The target is an SRPBCC domain-containing protein from Mucilaginibacter, and the sequence used here may be one domain of it. Its binding site spans helices, strands and loops, mixing aromatic and methionine side chains with polar and acidic ones.

Target sequence: MMINNEMIFTKDLPNKKINVVRDFAAPLADVWAAWTEPELLDQWWAPRPYRAETKIMDFREGGMWIYAMIGPQGDSTLCKELFKTIAVQDRITNAVSFCDEEYKDNPDFPVMYWNKGFEAKGDATTVNIEITFDSEADLQTIISMGFEEGFKMGMGNLDELLAK

Starting design, an 84-residue minibinder: MSEKELLEIVSELIDEILERVDNGDTVYGPPFAQLVKYMKELAKEAKENPEARKRLLKLIEKLKKRNTDFADWVVKRLEKELKK

The predicted pose of the binder on its target:
């Protein structure tokens, strides 16, 4: 069975959104686990040379995932995902931000609003993600930092994890 | 930290980030967060110190000539911080 591992990454500035589609050669349950279990997320989420280190995972509507993104020099940033809706093995919506050590949003950085869908395709899984922003300027800020490149690295990391 | 040290740190971070972006690398995360932190401190110093302000305005004019999306973003952010 042939799987297209190419990431489709589409920027739509007038509508203040990014759309991502990526197929993974793993069953829905395995892909879902990789996106929701902190022990798995810590292995693949961060683009190289960074690593993720989960501080808190409260996986429920209204809960949050707090993790440090840590560079090879020990430089780190705290990241926060606030879970809005969770439909198990189907869809997650969440807000993504940088945060301080009290887990409050850092107002110097854009908030991203993610809508992640998971769909079985035989023995494979399609993940589709819509990311929206409060303004076109926020979207441009995010893409100017190589977000697409970092996202692509993360998807490759996930391929490696799922092939274990 | 002196304003000269702040300006040097910001200039080096900008140069490092521009090189990494030119190489197709991501700077989303710690490098970006660190740059924003020091740009705010530099802008604060520039409001209180005329020599620091002159140096910051020179940096801004240099960055405007780079004609890249990232350099344009840095200019807009520094100008925003100076207005606060």
């Amino acid at each position: 069975m042939m799987i297209n591992n190419e990431m489709i990454f589409t920027k739509d500035l007038p509508n203040k959104k990014i759309n991502v589609v990526r197929d993974f050669a793993a069953p829905l349950a395995d892909v879902w686990a990789a996106w929701t279990e902190p022990e798995l997320l810590d292995q693949w989420w961060a683009p190289r040379p960074y690593r993720a280190e989960t501080k808190i995972m409260d996986f429920r509507e209204g809960g949050m995932w707090i993790y440090a993104m840590i560079g090879p020099q020990g430089d780190s940033t705290l990241c926060k995902e606030l879970f809005k809706t969770i439909a198990v093995q189907d869809r997650i919506t969440n807000a993504v931000s940088f945060c301080d050590e009290e887990y409050k949003d850092n107002p110097d950085f854009p908030v991203m609003y993610w809508n992640k869908g998971f769909e079985a395709k035989g023995d494979a899984t399609t993940v589709n993600i819509e990311i929206t922003f409060d303004s076109e300027a926020d979207l441009q800020t995010i893409i100017s930092m190589g977000f697409e490149e970092g996202f692509k690295m993360g998807m490759g990391n996930l391929d490696e994890l799922l092939a274990k | 930290m002196s304003e000269k040290e702040l300006l040097e740190i910001v200039s080096e971070l900008i140069d490092e980030i521009l090189e990494r972006v030119d190489n197709g690398d991501t700077v989303y995360g710690p490098p970006f967060a660190q740059l924003v932190k020091y740009m705010k401190e530099l802008a604060k110093e520039a409001k209180e110190n005329p020599e620091a302000r002159k140096r910051l305005l020179k940096l801004i004019e240099k960055l405007k000539k780079r004609n890249t999306d990232f350099a344009d973003w840095v200019v807009k952010r520094l100008e925003k911080e100076l207005k606060k």

All structures here are predictions, and each verdict on binding is computed from them rather than measured.

The binder meets the site mainly through helix 2, the loop before it and helix 4. Each round mutates the template, the best design so far, and is compared with it. Mutated positions always belong to the binder.

## Round 1: F32W, V36I

In helix 2, F32 packs against target F109, T141 and M145, and V36 against target D108 and F109. The double mutation is predicted to be neutral, and the template stays. W32 additionally reaches target F98, P110 and I142, while I36 keeps the same partners. Binder Y28 and K40 lose some packing, which may offset the larger ring's gains.

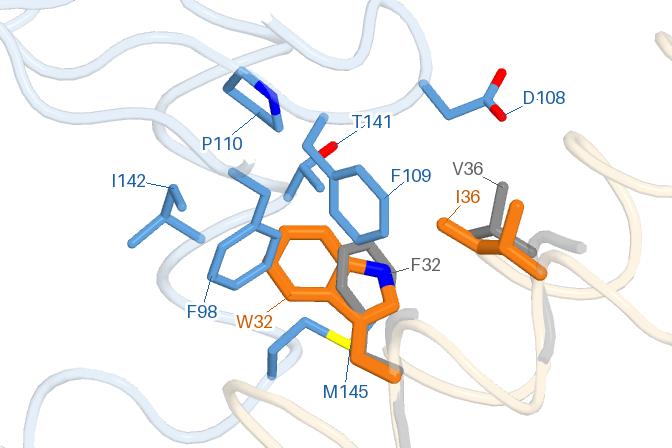
F32W and V36I near target F98, D108, F109 and M145, with old side chains gray, new ones orange and target residues blue. The close-ups each come from a single predicted structure, whose polar contacts are dashed; the text counts only contacts that most of the models share.

## Round 2: D25N, V36I

Loop residue D25 only grazes target G146, and V36 lies against target D108 and F109. The variant scores level with the template and is set aside. N25 picks up target M153, but binder Y28 loses its backbone hydrogen bond to target M145. I36 again finds no new partner for its extra carbon.

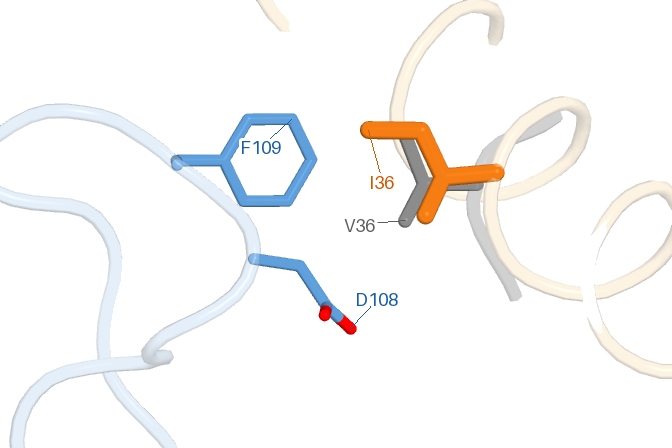
V36I beside target D108 and F109.

## Round 3: A33R, R77G

A33 in helix 2 touches target F109. R77 in helix 4 forms a salt bridge with target D108 and a hydrogen bond to its backbone. This pair is predicted to bind far worse, with no reliable pose from which to read contacts. Plausibly, arginine is too long and charged for the aromatic patch, while glycine gives up the salt bridge and loosens the helix.

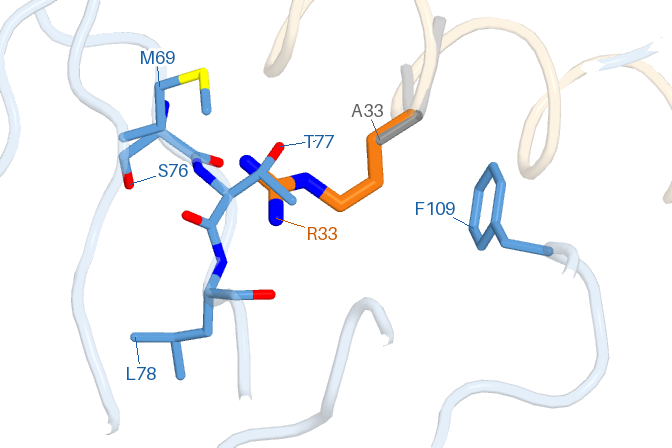
A33R, laid onto the earlier design's pose, near target M69, S76, T77, L78 and F109.

## Round 4: P30T, R77Q

P30, at the start of helix 2, rests on target Y50, M69, D75, S76 and T77, and binder R77 pairs with target D108. The variant scores below the template, and its placement is again uncertain. Uncharged glutamine cannot make a salt bridge, though losing the proline's packing could also matter.

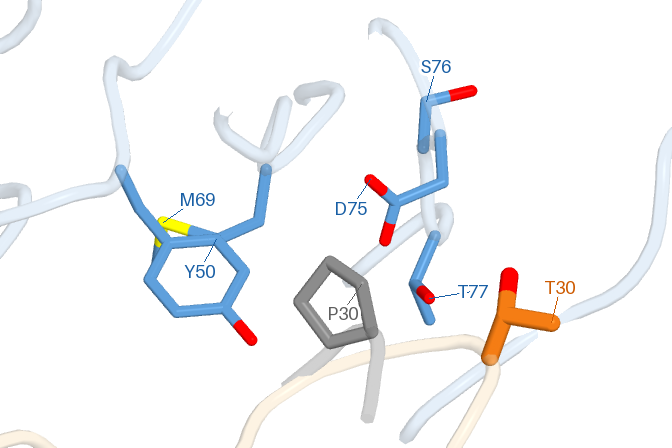
P30T among target Y50, M69, D75, S76 and T77.

## Round 5: V21A, V27L

V21 in helix 1 brushes target S144. Loop residue V27 packs against target M145, and their backbones share a hydrogen bond. Together the mutations are predicted to weaken binding. The pose is too uncertain to show why, although resizing these side chains might disturb how the loop is held.

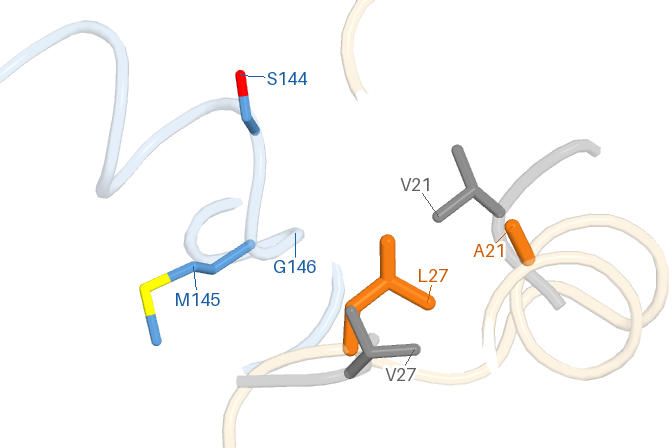
V27L and V21A near target S144, M145 and G146.

## Round 6: T26V, A33V

T26 in the loop contacts target P47, G146 and G150 and hydrogen-bonds to the backbone of target M145 and G146. A33 touches only target F109. The modelled interface improves, and this variant becomes the template.

V26 sits against target P47, E149, G150 and M153, while V33 extends to target T77 and F98 as well as F109. The threonine's hydrogen bonds disappear, as do the backbone bonds from binder V27 and Y28 to target M145. Better nonpolar packing seems to outweigh those losses, but the two valines cannot be credited separately.

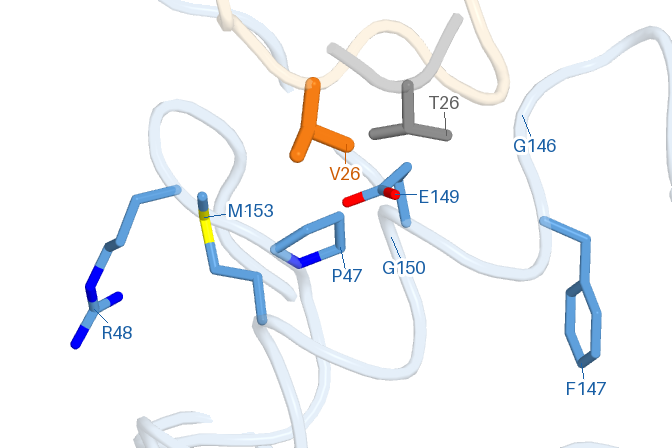
T26V near target P47, G146, E149, G150 and M153.

## Round 7: V33L, R77N

V33 nestles against target T77, F98 and F109, and binder R77 holds target D108. The combination is predicted to be deleterious. L33 keeps the valine's partners, whereas N77 has no stable contact with the target. Binder R20 also loses its hydrogen bond to target Y50, and binder Y28 shifts toward that residue. The missing salt bridge is a likely contributor, though leucine may also crowd the patch.

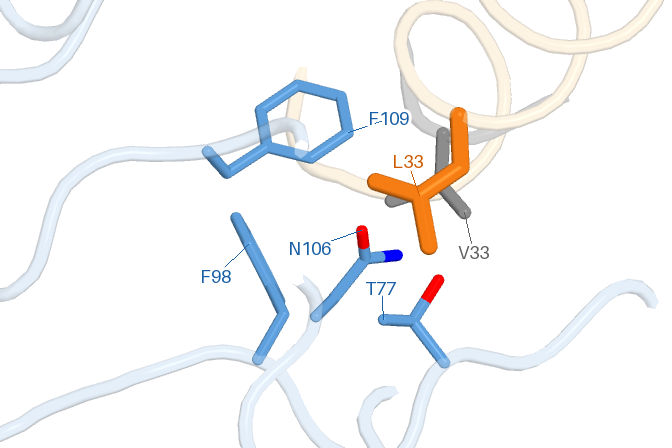
V33L beside target T77, F98, N106 and F109.

## Round 8: Y28W

Y28 projects from the loop onto target M69, F98, M145 and F147. Tryptophan here is predicted to strengthen binding and is carried forward. W28 retains all those partners, adds target G146 and makes a backbone hydrogen bond to target Y50. As the sole mutation it accounts for the gain, probably because the broader ring better fills this aromatic, methionine-rich pocket.

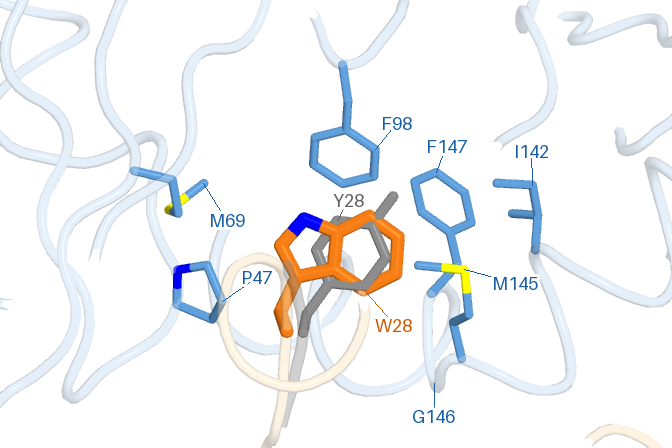
Y28W among target P47, M69, F98, M145, G146 and F147.

## Round 9: G29L, V36W

G29, the last residue of the loop, makes only glancing contact with target T77 and F98. V36 lies on target D108 and F109. With both enlarged, the modelled interface deteriorates. L29 reaches target F98 and M145, and W36 hydrogen-bonds to target D108. However, binder W28 loses target F98 and its bond to Y50, and binder V26 leaves target P47. The added bulk appears to displace loop residues that were already well seated.

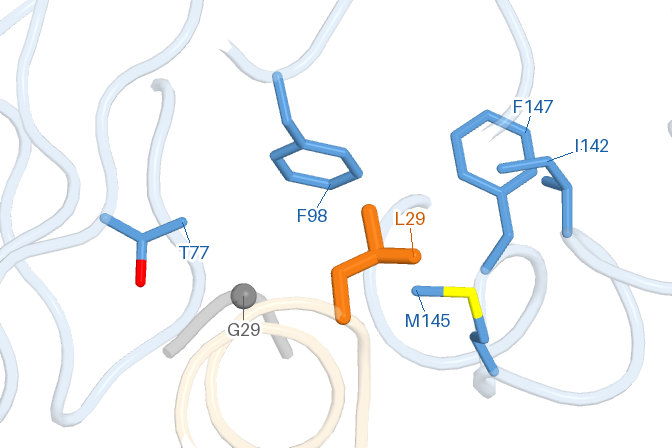
G29L near target T77, F98, I142, M145 and F147.

## Round 10: V26M

V26 covers target P47, E149, G150 and M153. The methionine variant is predicted to bind worse. M26 keeps only target P47 and G150, binder P30 loses target M69, and binder V33 loses target T77 and F98. A long, flexible chain seems to fit this spot less well than compact valine, with effects reaching into helix 2.

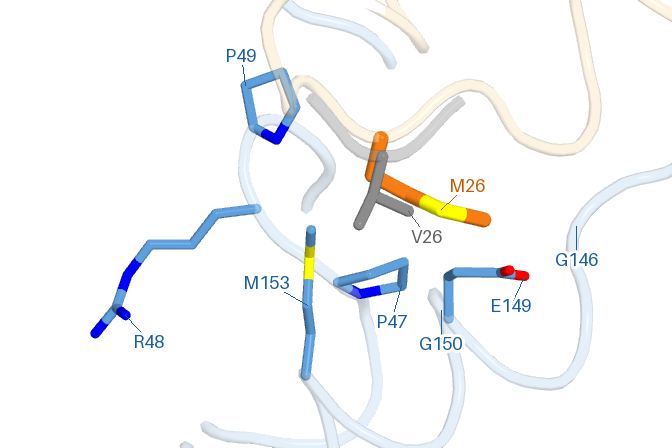
V26M near target P47, E149, G150 and M153.

## Round 11: G29A, P30S

G29 skims target T77 and F98, while P30 spreads over target Y50, M69, D75, S76 and T77. This variant scores above the template and replaces it. A29 packs against target M69 and F98. S30 touches target D75 and makes a backbone hydrogen bond to target T77. A methyl group may fill the gap that leucine overfilled, and serine, unlike proline, has a backbone amide hydrogen to offer. Either change, or both, could be responsible.

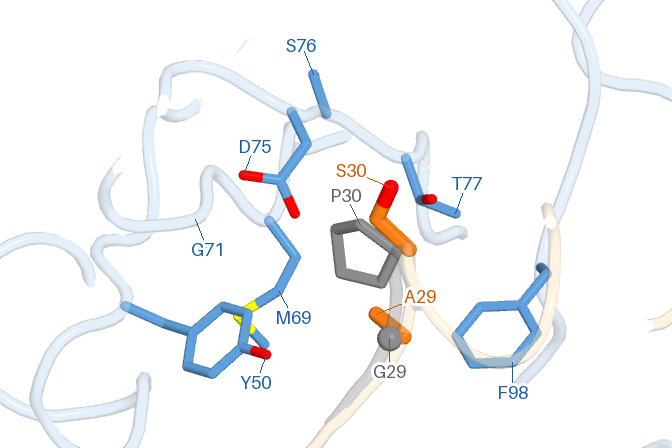
P30S and G29A near target Y50, M69, D75, S76, T77 and F98.

## Round 12: A29G, R77V

A29 now contacts target M69 and F98, and binder R77 still pairs with target D108. The two mutations are predicted to weaken binding. G29 returns to marginal contact, V77 finds no lasting partner, and binder V33 slips off target F98. Both the lost methyl packing and the lost charge pair probably cost something.

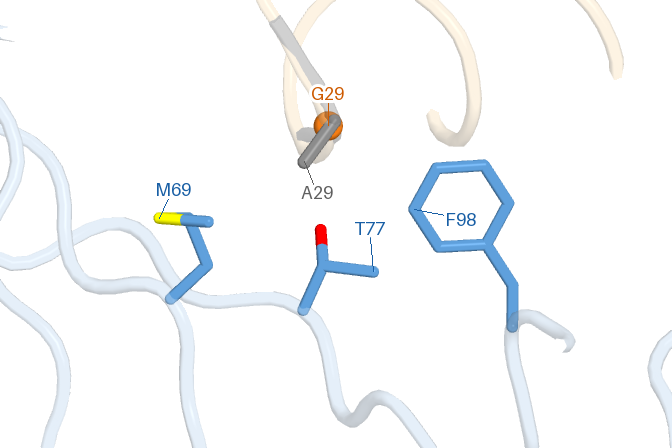
A29G beside target M69, T77 and F98.

## Round 13: V26K, F32Q

V26 rests on target P47, E149, G150 and M153, and F32 on target F109 and M145. The modelled interface deteriorates sharply. K26 keeps only target E149 and M153, forming no salt bridge with the glutamate. Q32 hydrogen-bonds to the backbone of target M145 but leaves F109. Between them, binder W28 loses target F98 and its bond to Y50. New polar contacts apparently cannot repay the loss of nonpolar packing around the tryptophan.

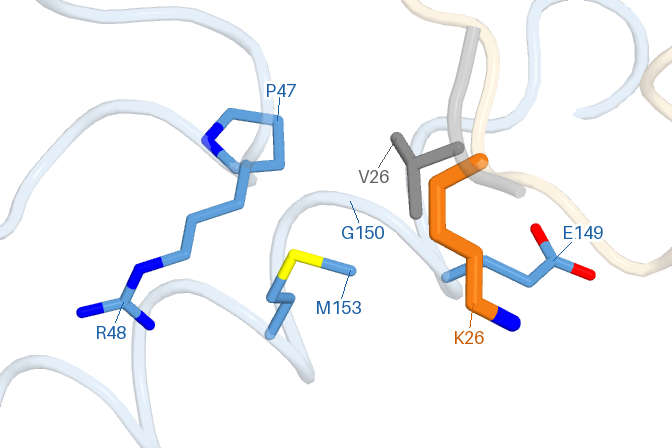
V26K near target P47, R48, E149, G150 and M153.

## Round 14: V26E, R77Q

These mutations replace the valine on the target's P47 and M153 patch and the arginine bound to target D108. The variant scores below the template. E26 keeps most of the valine's partners and hydrogen-bonds to the backbone of target G150, while Q77 merely brushes target T141. The salt bridge is gone again, and a negative charge beside target E149 may add a penalty.

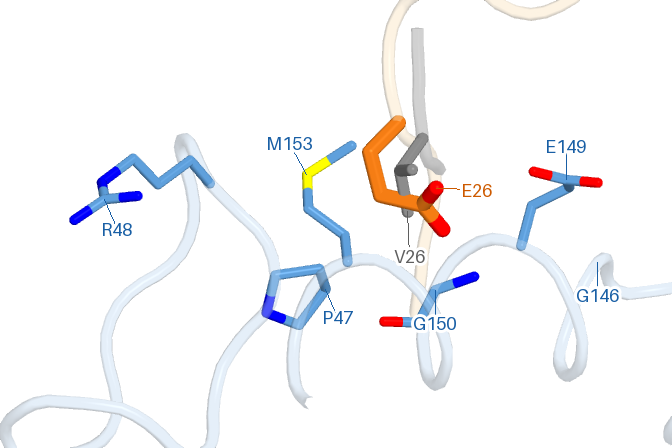
V26E near target P47, R48, E149, G150 and M153.

## Round 15: E3D

E3 in helix 1 has no consistent contact with the target. Shortening it is predicted to be neutral, so the template is unchanged. D3 is likewise clear of the interface and keeps the same charge, which fits the lack of effect.

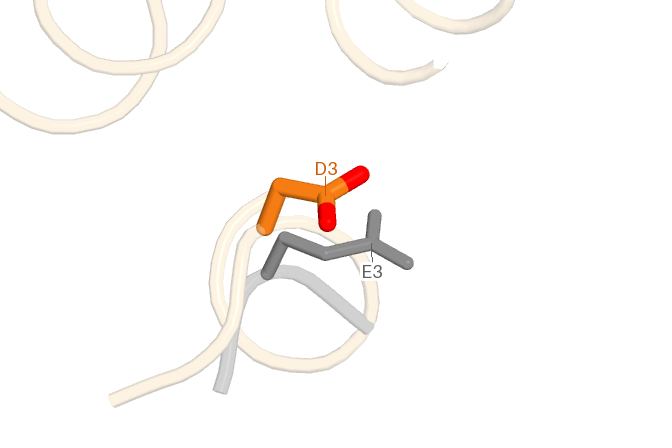
E3D, with no target residue close enough to be drawn.

## Round 16: V26Y, S30Q

V26 contacts target P47, E149, G150 and M153, and S30 meets target D75 and T77. The pair is predicted to be deleterious. Y26 adds target Y50 and G146, and Q30 adds a hydrogen bond to target T77, but binder R20 loses its bond to target Y50. The contacts do not clearly explain the decline, though the larger side chains may crowd this region.

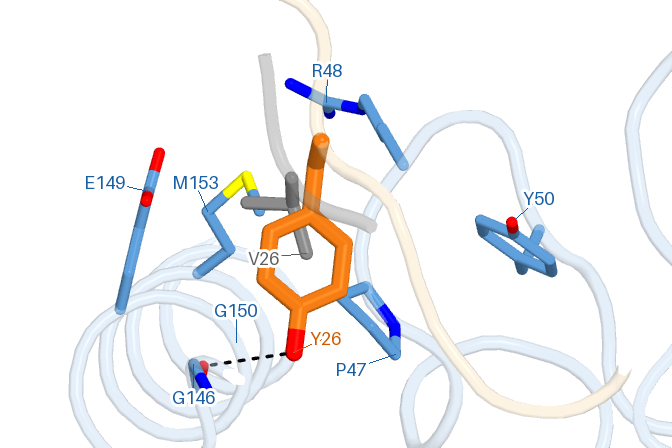
V26Y among target P47, Y50, G146, E149, G150 and M153.

## Round 17: V21R, F32Y

V21 in helix 1 has no steady partner in this template, and F32 packs against target F109 and M145. The variant is predicted to bind better and becomes the template. R21 hydrogen-bonds to the backbone of target S144. Y32 leaves target F109 but stays on M145 and bonds to its backbone, and binder S30 gains a hydrogen bond to target D75.

Both new side chains seem to exploit backbone groups at the end of a target helix, though neither is tested alone. Q32 made a similar bond in round 13, so keeping the ring may matter too.

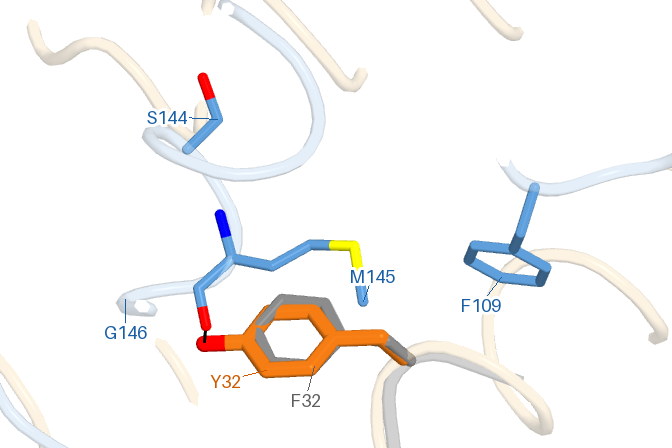
F32Y near target F109, S144, M145 and G146.

## Round 18: Y32F, V33P

Y32 packs on target M145 and bonds to its backbone, while V33 contacts target F98 and F109. This variant scores far below the template. F32 regains target F109 but cannot make the hydrogen bond, P33 trades target F98 for T77, and binder W28 loses target M69. Because earlier templates tolerated phenylalanine, distortion of helix 2 by proline is the likelier cause, although the lost hydroxyl may contribute.

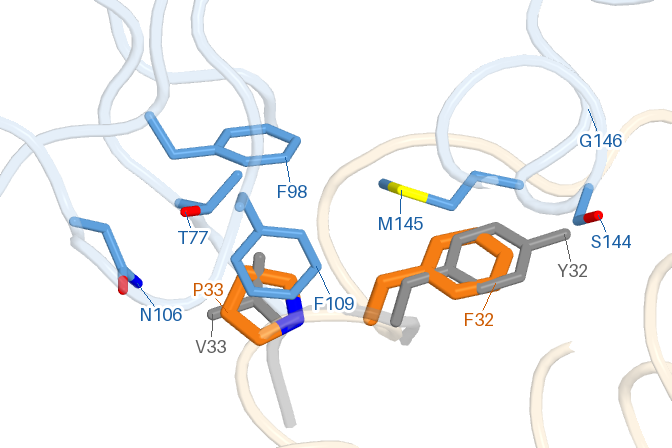
V33P and Y32F near target T77, F98, F109 and M145.

## The final design

The best design is the round 17 variant, which carries V21R, T26V, Y28W, G29A, P30S, F32Y and A33V. It is predicted to bind far better than the starting design, and its interface is modelled with confidence.

Final sequence: MSEKELLEIVSELIDEILERRDNGDVVWASPYVQLVKYMKELAKEAKENPEARKRLLKLIEKLKKRNTDFADWVVKRLEKELKK

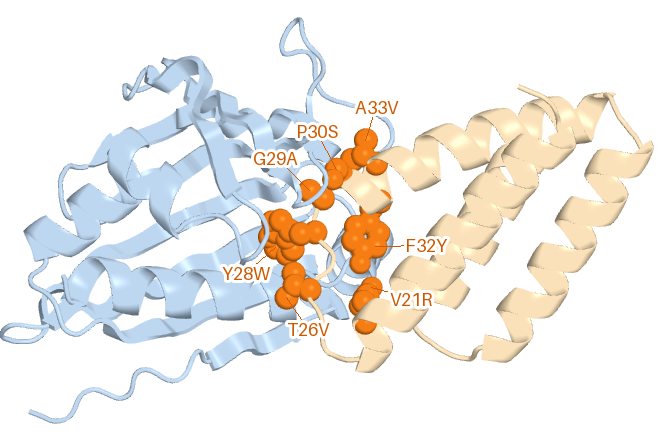
The final complex, with the target pale blue, the binder pale orange and side chains that differ from the start shown as orange spheres.

## What the target wants

The predictions favor a large aromatic residue at binder position 28, with small neighbors. Tryptophan there, finally lying against target P47, Y50, M69, F147 and G150, is the only gain traced to a single mutation. Compact valines suit position 26, on target P47 and M153, and position 33, on target F98 and F109. Alanine at 29 and serine at 30 suit the approach to the target's strands.

Around this core, the models favor polar anchors. Binder R20 bonds to target Y50, R21 and Y32 to the backbone of target S144 and M145, and W73 to target T141. Binder K40 and R77 both form salt bridges with target D108. Every variant lacking R77 is predicted to bind worse, although each carries a second mutation.

The predictions also discourage long or charged side chains at 26, extra bulk at 29 and 30, glutamine at 32, and arginine, leucine or proline at 33. Of these, only methionine at 26 is tested alone. Added contacts are not enough in these models when they unseat W28 or its neighbors.